The target was a DUF5329 domain-containing protein from Gammaproteobacteria. Its binding site combined a helical face bearing lysine, histidine and tyrosine with neighbouring loops, one of which presented a methionine among serines.

Target sequence: MRIFTGERARWLMAAGIAVLAMATNVQAQTTPQAAQEIKGLLDFVEHSQCQFVRNGTEYPAPQARQHLEKKLNYLEGKNMVSSAEDFIDLAATKSSMSGKAYEVRCAAGSQPASSWLKAELQRQRQRQPH

Starting minibinder, 82 residues: PPEPDPNEPDTPQTRAIIGRFERILDRLEEMDANKKSMDLPEAFAELDALAAEADRIKATYPLTRYAQAYYKEVLGRVARLQ

Predicted starting complex, target first:
């Protein structure tokens, strides 16, 4: 069975009438602003000096950055990320296998990775108004 | 998945490399479809092994652009499931 069912050899382009094609589905795209914000979050993870818990196992910050970047690359290839919030929700919130939330453990304590990243996103936006 | 590249060399080696990635992707799709019924420690161990196999392929062969896209798809699917 093919991983990508049905889309490749099919006429992915609707009928040759460009006007009707403009009325069809618009896929999510990562904007330059969202890409910059997501890069800022990845850099924040990498330099955080925290431990990241994924499915019961702790990972140091550089490995956590690497894991999230692999998820981002996959999700961007599927046009599933249009904002930094999309990235956090889809890549940094929970395991799709276990359903368990990712956690971050810092010297100050532990918290969900999603809440930790959302707080940082707001701090970065306040420092660099767009 | 990547669209066929008309400049992709069609050799026994290139076919074999793509075939290995396709088998990994087939298994990842099966694991995703059945994840609610899987033994989670064994499933996570298998995800690690599949990623390691993809890494070995990349380390062993110079990958064409087409094969590199398969490699990225494997690693992304592993990460998404974890």
């Amino acid at each position: 069975m093919r991983i990508f069912t049905g889309e490749r050899a099919r006429w992915l382009m609707a009928a040759g009438i460009a006007v009707l094609a403009m009325a069809t589905n618009v896929q999510a795209q990562t904007t330059p602003q969202a890409a910059q914000e997501i890069k800022g979050l990845l850099d924040f993870v990498e330099h955080s000096q925290c431990q990241f818990v994924r499915n019961g196992t702790e990972y140091p910050a550089p490995q956590a950055r690497q894991h999230l970047e692999k998820k981002l690359n996959y999700l961007e290839g599927k046009n599933m990320v249009s904002s930094a919030e999309d990235f956090i929700d889809l890549a940094a919130t929970k395991s799709s296998m276990s359903g368990k939330a990712y956690e971050v453990r810092c010297a100050a304590g532990s918290q969900p990775a999603s809440s930790w990243l959302k707080a940082e996103l707001q701090r970065q936006r306040q420092r660099q108004p767009h | 998945p990547p669209e066929p590249d008309p400049n992709e060399p069609d050799t026994p080696q290139t076919r074999a490399i793509i075939g290995r990635f396709e088998r990994i992707l087939d298994r990842l799709e099966e694991m995703d479809a059945n994840k609610k019924s899987m033994d989670l420690p064994e499933a996570f161990a298998e995800l690690d092994a599949l990623a390691a196999e993809a890494d070995r392929i990349k380390a062993t062969y110079p990958l064409t652009r087409y094969a590199q896209a398969y490699y990225k798809e494997v690693l992304g699917r592993v990460a998404r499931l974890q």

All structures and binding outcomes described here were computed, and none was measured. In the starting design, binder helix 3 lay against target Lys70 and Tyr74, while binder Lys35, Leu40, Phe44 and Leu81 gathered around target Met97. Each candidate carried a single swap made on the current lead, the best design up to that point.

The first candidate, Ala79 to Glu, was predicted to be strongly detrimental. In binder helix 3, the alanine had rested against target Lys70, and with glutamate no reliable binding arrangement emerged. Although an acid might seem suited to a lysine neighbour, the longer side chain may have lacked room.

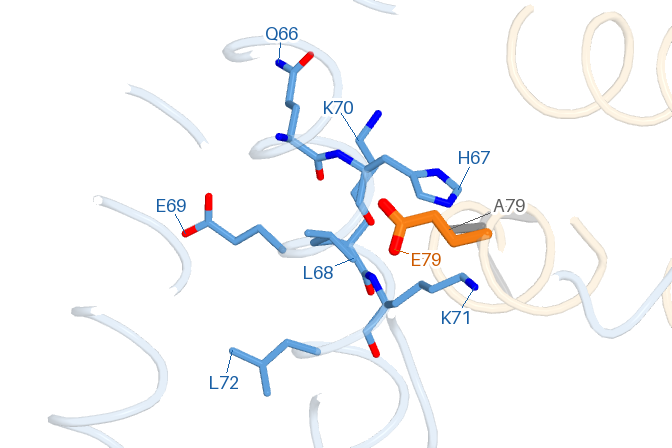
Ala79 to Glu, overlaid on the earlier pose, with the old side chain gray, the new one orange and target residues, including His67, Lys70 and Lys71, blue. The close-ups each come from a single predicted structure, whose polar contacts are dashed; a bond that most other predictions lack is treated as absent in the text.

Relative to the starting design, Glu73 to Tyr made the predicted interaction stronger. This helix 3 position gave up a salt bridge to target Lys78 but stayed against target Tyr74. The binder shifted, gaining hydrogen bonds from its Arg77 to target Tyr74 and from its Ala79 backbone to target His67, while its Gln82 lost one to target Arg54. Aromatic packing, the new seating or both may have outweighed the losses. This candidate became the current lead.

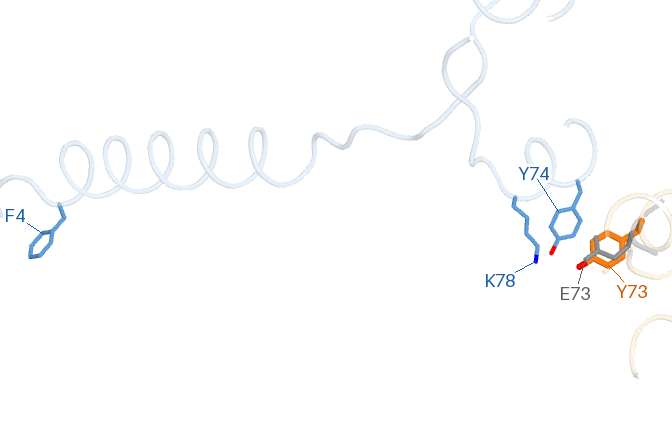
Glu73 to Tyr, with target Phe4, Tyr74 and Lys78.

Leu75 to Gly rendered the binder less potent in predicted binding. Both residues only grazed target Lys70, but binder Arg77 lost its hydrogen bond to target Tyr74. Glycine's flexibility plausibly loosened helix 3, which would make the cost an indirect one.

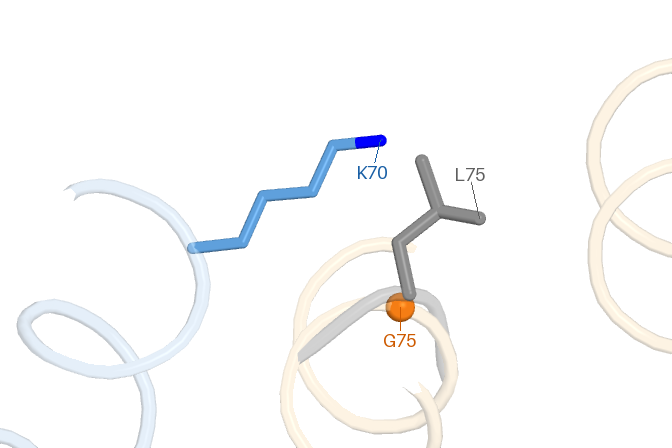
Binder Leu75 to Gly, with target Lys70.

Phe44 to Ala was modelled next, and it appeared to impair binding severely. From helix 2, the phenylalanine had pressed against target Asn55, Met97 and Ser98. Alanine kept no consistent contact and the binder sat differently, suggesting that a methyl group was too small to hold these loops.

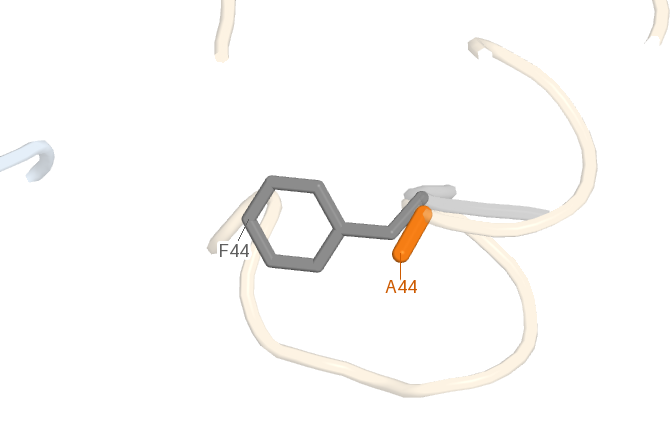
Phe44 to Ala, with the old binder overlaid on the new pose and no target residue near enough to draw.

Taken alone, the Leu40 to Phe candidate was expected to bind about as tightly as the current lead. The larger helix 2 side chain reached target Met97 as well as Ser98, and binder Tyr73 gained a hydrogen bond to target Lys78. The added contacts brought no evident advantage, and leucine was retained.

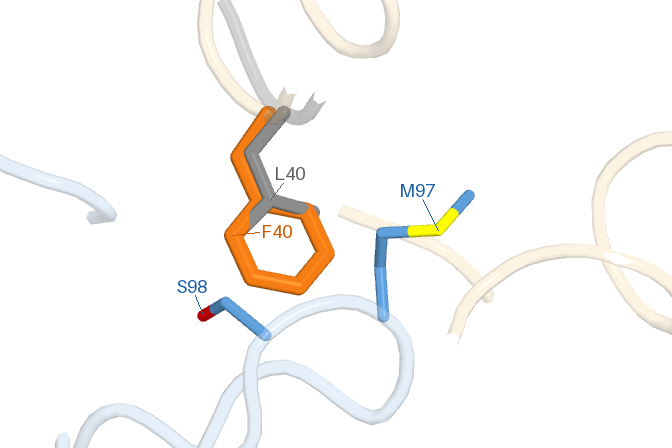
Leu40 to Phe, with target Met97 and Ser98.

Introduced into the current lead, Phe44 to Gln was a major setback for predicted binding. Without the ring that had lain against target Asn55, Met97 and Ser98, the binder could not be placed with confidence. Glutamine has more reach than alanine, but its polar amide was probably a poor partner for methionine.

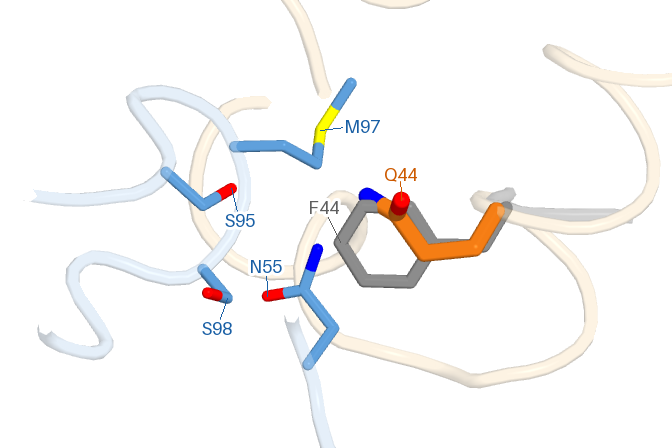
Phe44 to Gln, overlaid on the earlier pose, with target Asn55, Met97 and Ser98.

For Gly76 to Met, the computed verdict was strongly detrimental. The glycine in helix 3 had only brushed target Lys70 and Tyr74. Methionine contacted target Asn73 and Tyr74, but binder Tyr73 lost its packing against that tyrosine and binder Arg77 its hydrogen bond, although binder Arg80 gained one. The added bulk may have disturbed the close fit between the helices.

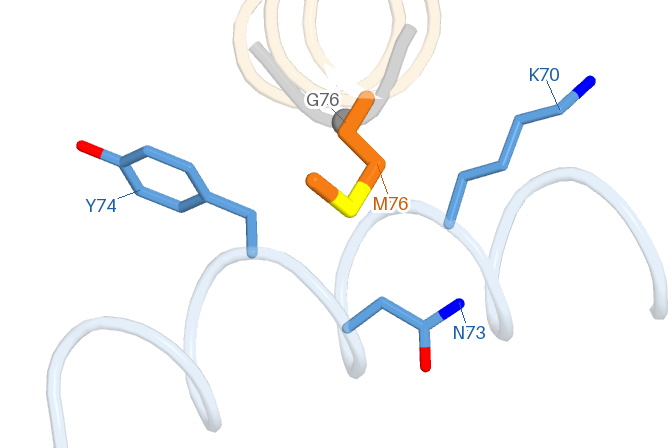
Gly76 to Met, with target Lys70, Asn73 and Tyr74.

Compared with the current lead, Ala79 to Leu made the modelled interaction much weaker. The alanine had nestled against target Lys70 and Lys71, its backbone hydrogen-bonded to target His67, whereas leucine yielded no dependable pose. Because leucine is uncharged, crowding seemed a likelier problem here than charge.

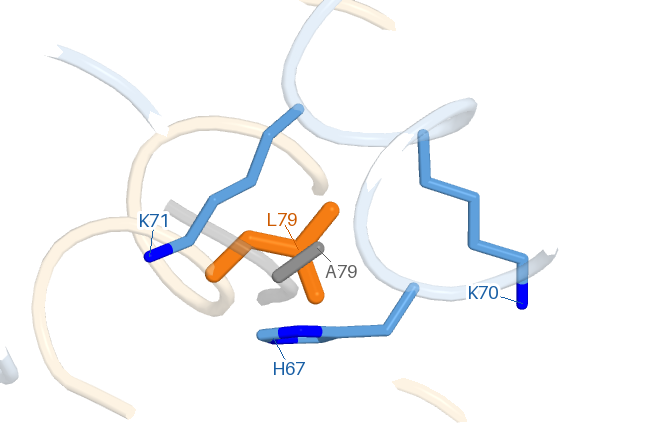
Ala79 to Leu, with target His67, Lys70 and Lys71.

Ala79 to Lys left the binder far less potent in predicted binding. Alanine's fit against target His67, Lys70 and Lys71 gave way to an uncertain placement. Repulsion from the target lysines could have contributed, but size was the explanation shared with glutamate and leucine.

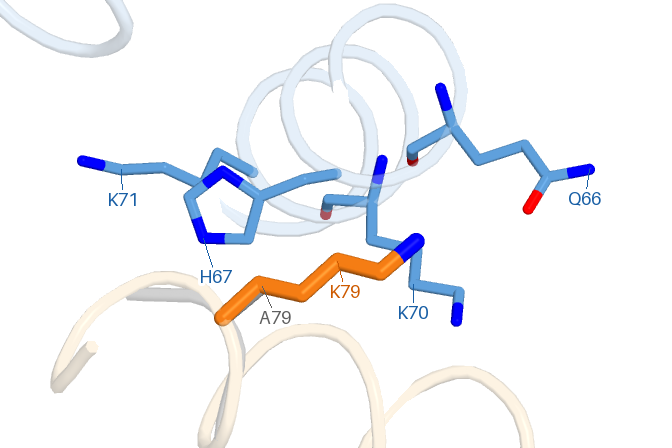
Ala79 to Lys, overlaid on the earlier pose, with target His67, Lys70 and Lys71.

When Lys35 to Arg was modelled, binding appeared essentially unaffected. In helix 1, arginine preserved the contact with target Met97 but dropped lysine's hydrogen bond to the backbone of target Ser96. That bond seemed dispensable when a long side chain still flanked the methionine. Lysine was kept.

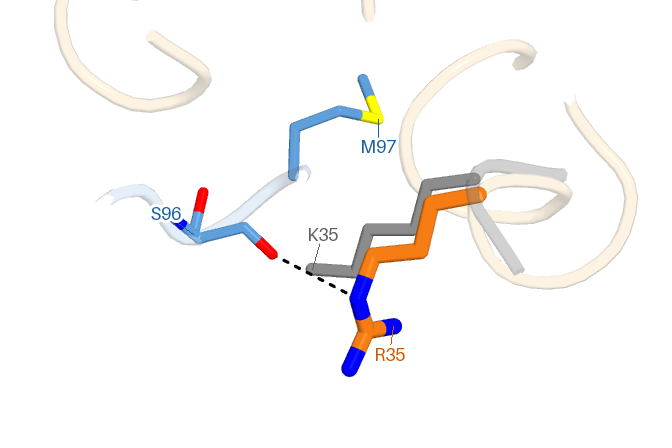
Lys35 to Arg, with target Ser96 and Met97.

On its own, the Phe44 to His candidate was predicted to bind far less tightly than the current lead. No convincing complex replaced the one in which phenylalanine met target Asn55, Met97 and Ser98. Histidine is aromatic but more polar, so a ring alone was apparently insufficient.

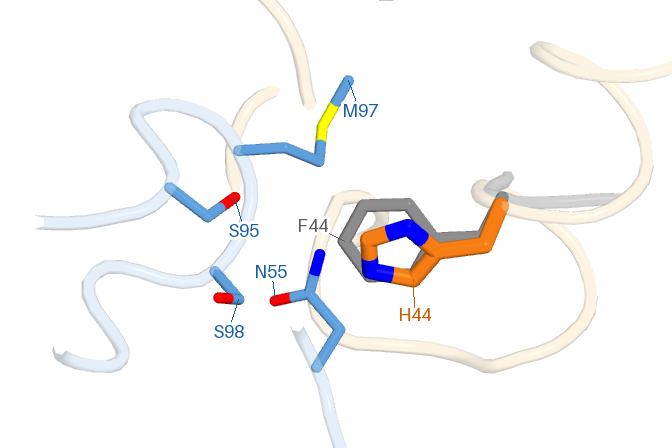
Phe44 to His, overlaid on the earlier pose, with target Asn55, Met97 and Ser98.

Placed in the same binder, Phe44 to Leu was an improvement for predicted binding. Leucine held on to target Asn55 and Met97 while releasing Ser98. Binder Ala43 now reached target Met97 and binder Lys35 gained a hydrogen bond to target Ser96, although the backbone of binder Arg80 lost its bond to that serine. Set beside alanine, glutamine and histidine, the result suggested a need for hydrophobic bulk, aromatic or not. This candidate, carrying Tyr73 and Leu44, became the current lead.

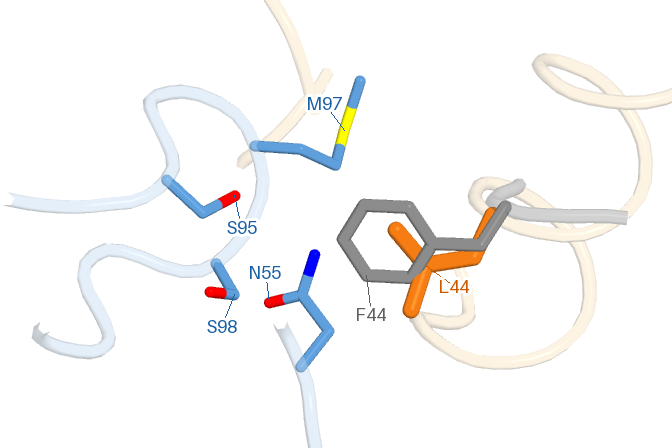
Phe44 to Leu, with target Asn55, Ser95, Met97 and Ser98.

The Ala79 to Met candidate was computed to be highly detrimental. Alanine had still been tucked against target His67, Lys70 and Lys71, and methionine left the binder without a trustworthy pose. Even a flexible, unbranched side chain seemed too large for this space.

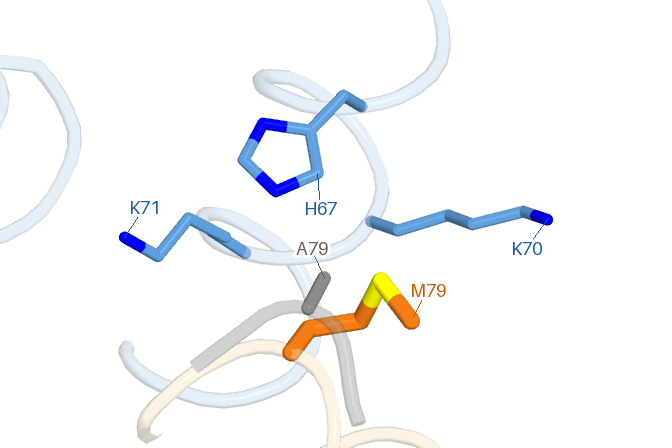
Ala79 to Met, with target His67, Lys70 and Lys71.

Against the current lead, Leu81 to Asp made the predicted interaction far weaker. At the end of helix 3, leucine had lain against target Met97 while its backbone formed hydrogen bonds with target Ser95 and the Met97 backbone. With aspartate, the binding geometry was unresolved. Putting a charge in this nonpolar cluster probably cost the packing that supported those backbone bonds.

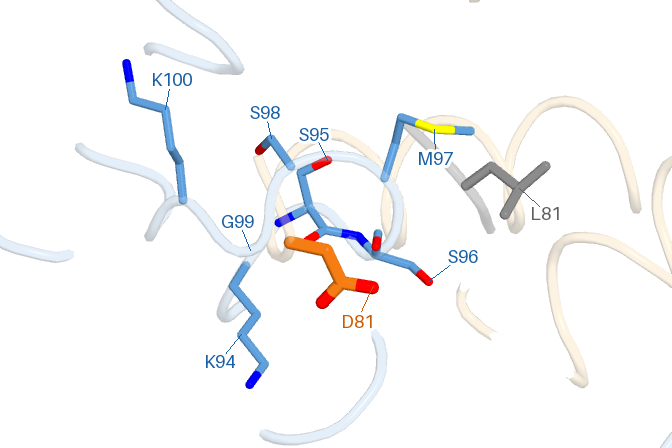
Leu81 to Asp, overlaid on the earlier pose, with the target segment from Lys94 to Lys100, including Met97.

Arg80 to Met rendered the binder much more potent in predicted binding. The helix 3 arginine had contacted target Tyr74 and Leu75 and hydrogen-bonded to the backbone of target Leu90, but its positive charge sat close to target Lys71. Methionine gave up that bond and settled against target Lys71, Tyr74 and Leu75. Nearby, binder Ala79 exchanged its hydrogen bond to target His67 for packing and lost contact with target Lys71. Relief of repulsion, together with a good nonpolar fit, likely explained the gain. Met80 joined Tyr73 and Leu44 in the current lead.

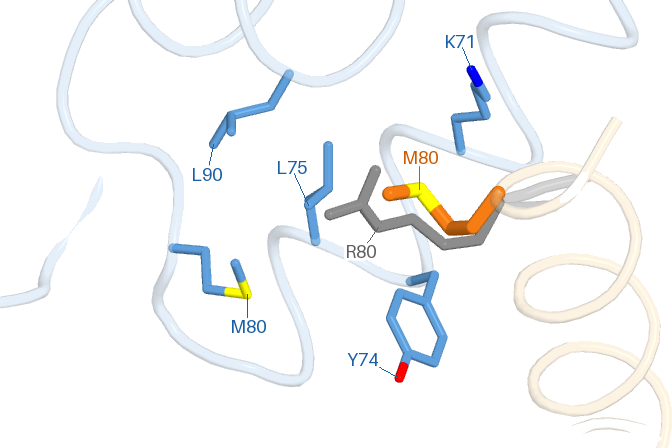
Binder Arg80 to Met, with the target's Lys71, Tyr74, Leu75, Met80 and Leu90.

The swap modelled next was Arg77 to Pro, and it appeared to impair binding. Proline still touched target Tyr74, but binder Tyr73 lost that residue and binder Leu44 lost target Met97, despite new backbone hydrogen bonds elsewhere. Lacking an amide hydrogen, proline may have distorted helix 3 and unsettled both patches.

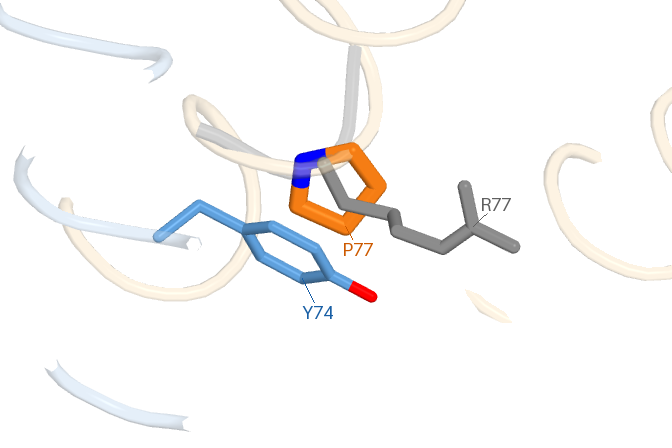
Arg77 to Pro, with target Tyr74.

By itself, binder Leu75 to Met was expected to give about the same affinity as the current lead. Either side chain leaned on target Lys70, and new contacts between binder Tyr73 and target Lys78 made no clear difference. Unlike glycine, both residues favor helices, which may explain the tolerance. Leucine stayed.

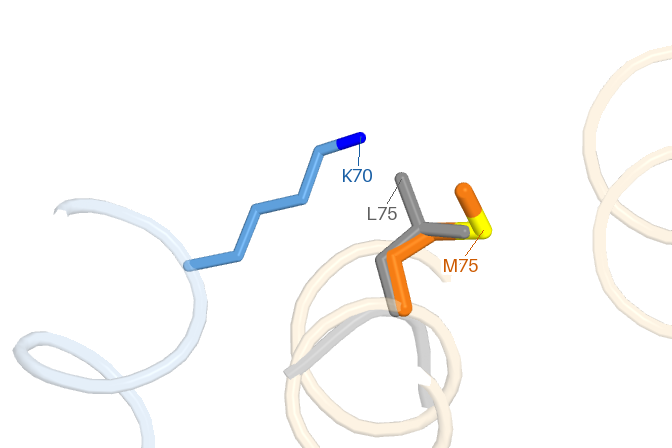
Binder Leu75 to Met, with target Lys70.

Introduced into helix 1, Asp32 to Ala was a neutral change for predicted binding. Aspartate had only skimmed target Ser96, and alanine made no persistent contact, as befitted a peripheral position. Binder Leu81 lost its backbone hydrogen bond to target Ser95 without apparent cost. The swap was not carried forward.

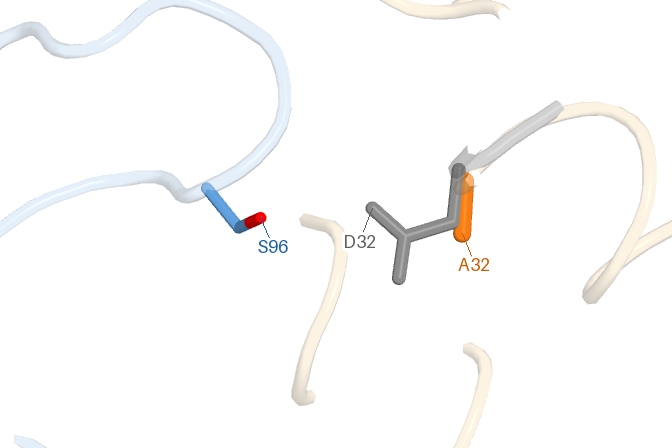
Asp32 to Ala, with target Ser96.

The best design of the series combined Glu73 to Tyr, Phe44 to Leu and Arg80 to Met. It ranked far above the starting design in predicted binding, and its interface was modelled with confidence.

Final sequence: PPEPDPNEPDTPQTRAIIGRFERILDRLEEMDANKKSMDLPEALAELDALAAEADRIKATYPLTRYAQAYYKYVLGRVAMLQ

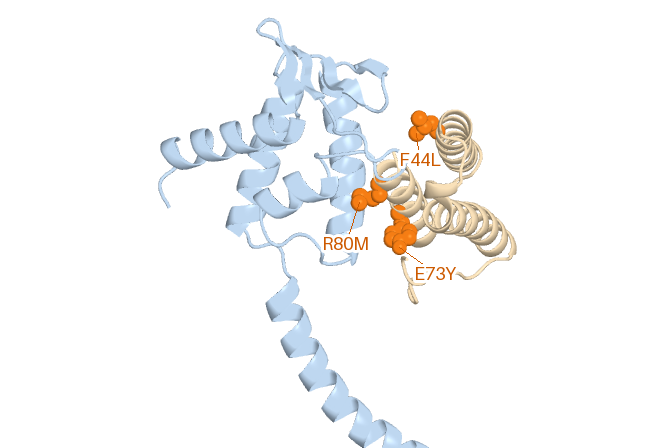
The whole final complex, with the target pale blue, the binder pale orange and the side chains that differ from the start as orange spheres.

Overall, the predictions favored a binder that covered two patches with largely nonpolar side chains. Target Met97 was surrounded by binder Met31, Lys35, Leu40, Ala43, Leu44, Leu47 and Leu81, while the backbones of binder Leu81 and Gln82 hydrogen-bonded to the target loops. Binder position 44 needed a sizeable hydrophobic residue, leucine being the best tested, and position 81 strongly preferred leucine to aspartate. On the target helix, the predictions favored binder Tyr73 against target Tyr74, an uncharged Met80 beside target Lys71, and very small residues at binder positions 76 and 79. Binder positions 32, 35, 40 and 75 tolerated modest swaps. The changes to avoid in the binder were added bulk at 76 or 79, small or polar residues at 44, positive charge at 80, negative charge at 81, and helix-weakening residues such as glycine at 75 or proline at 77.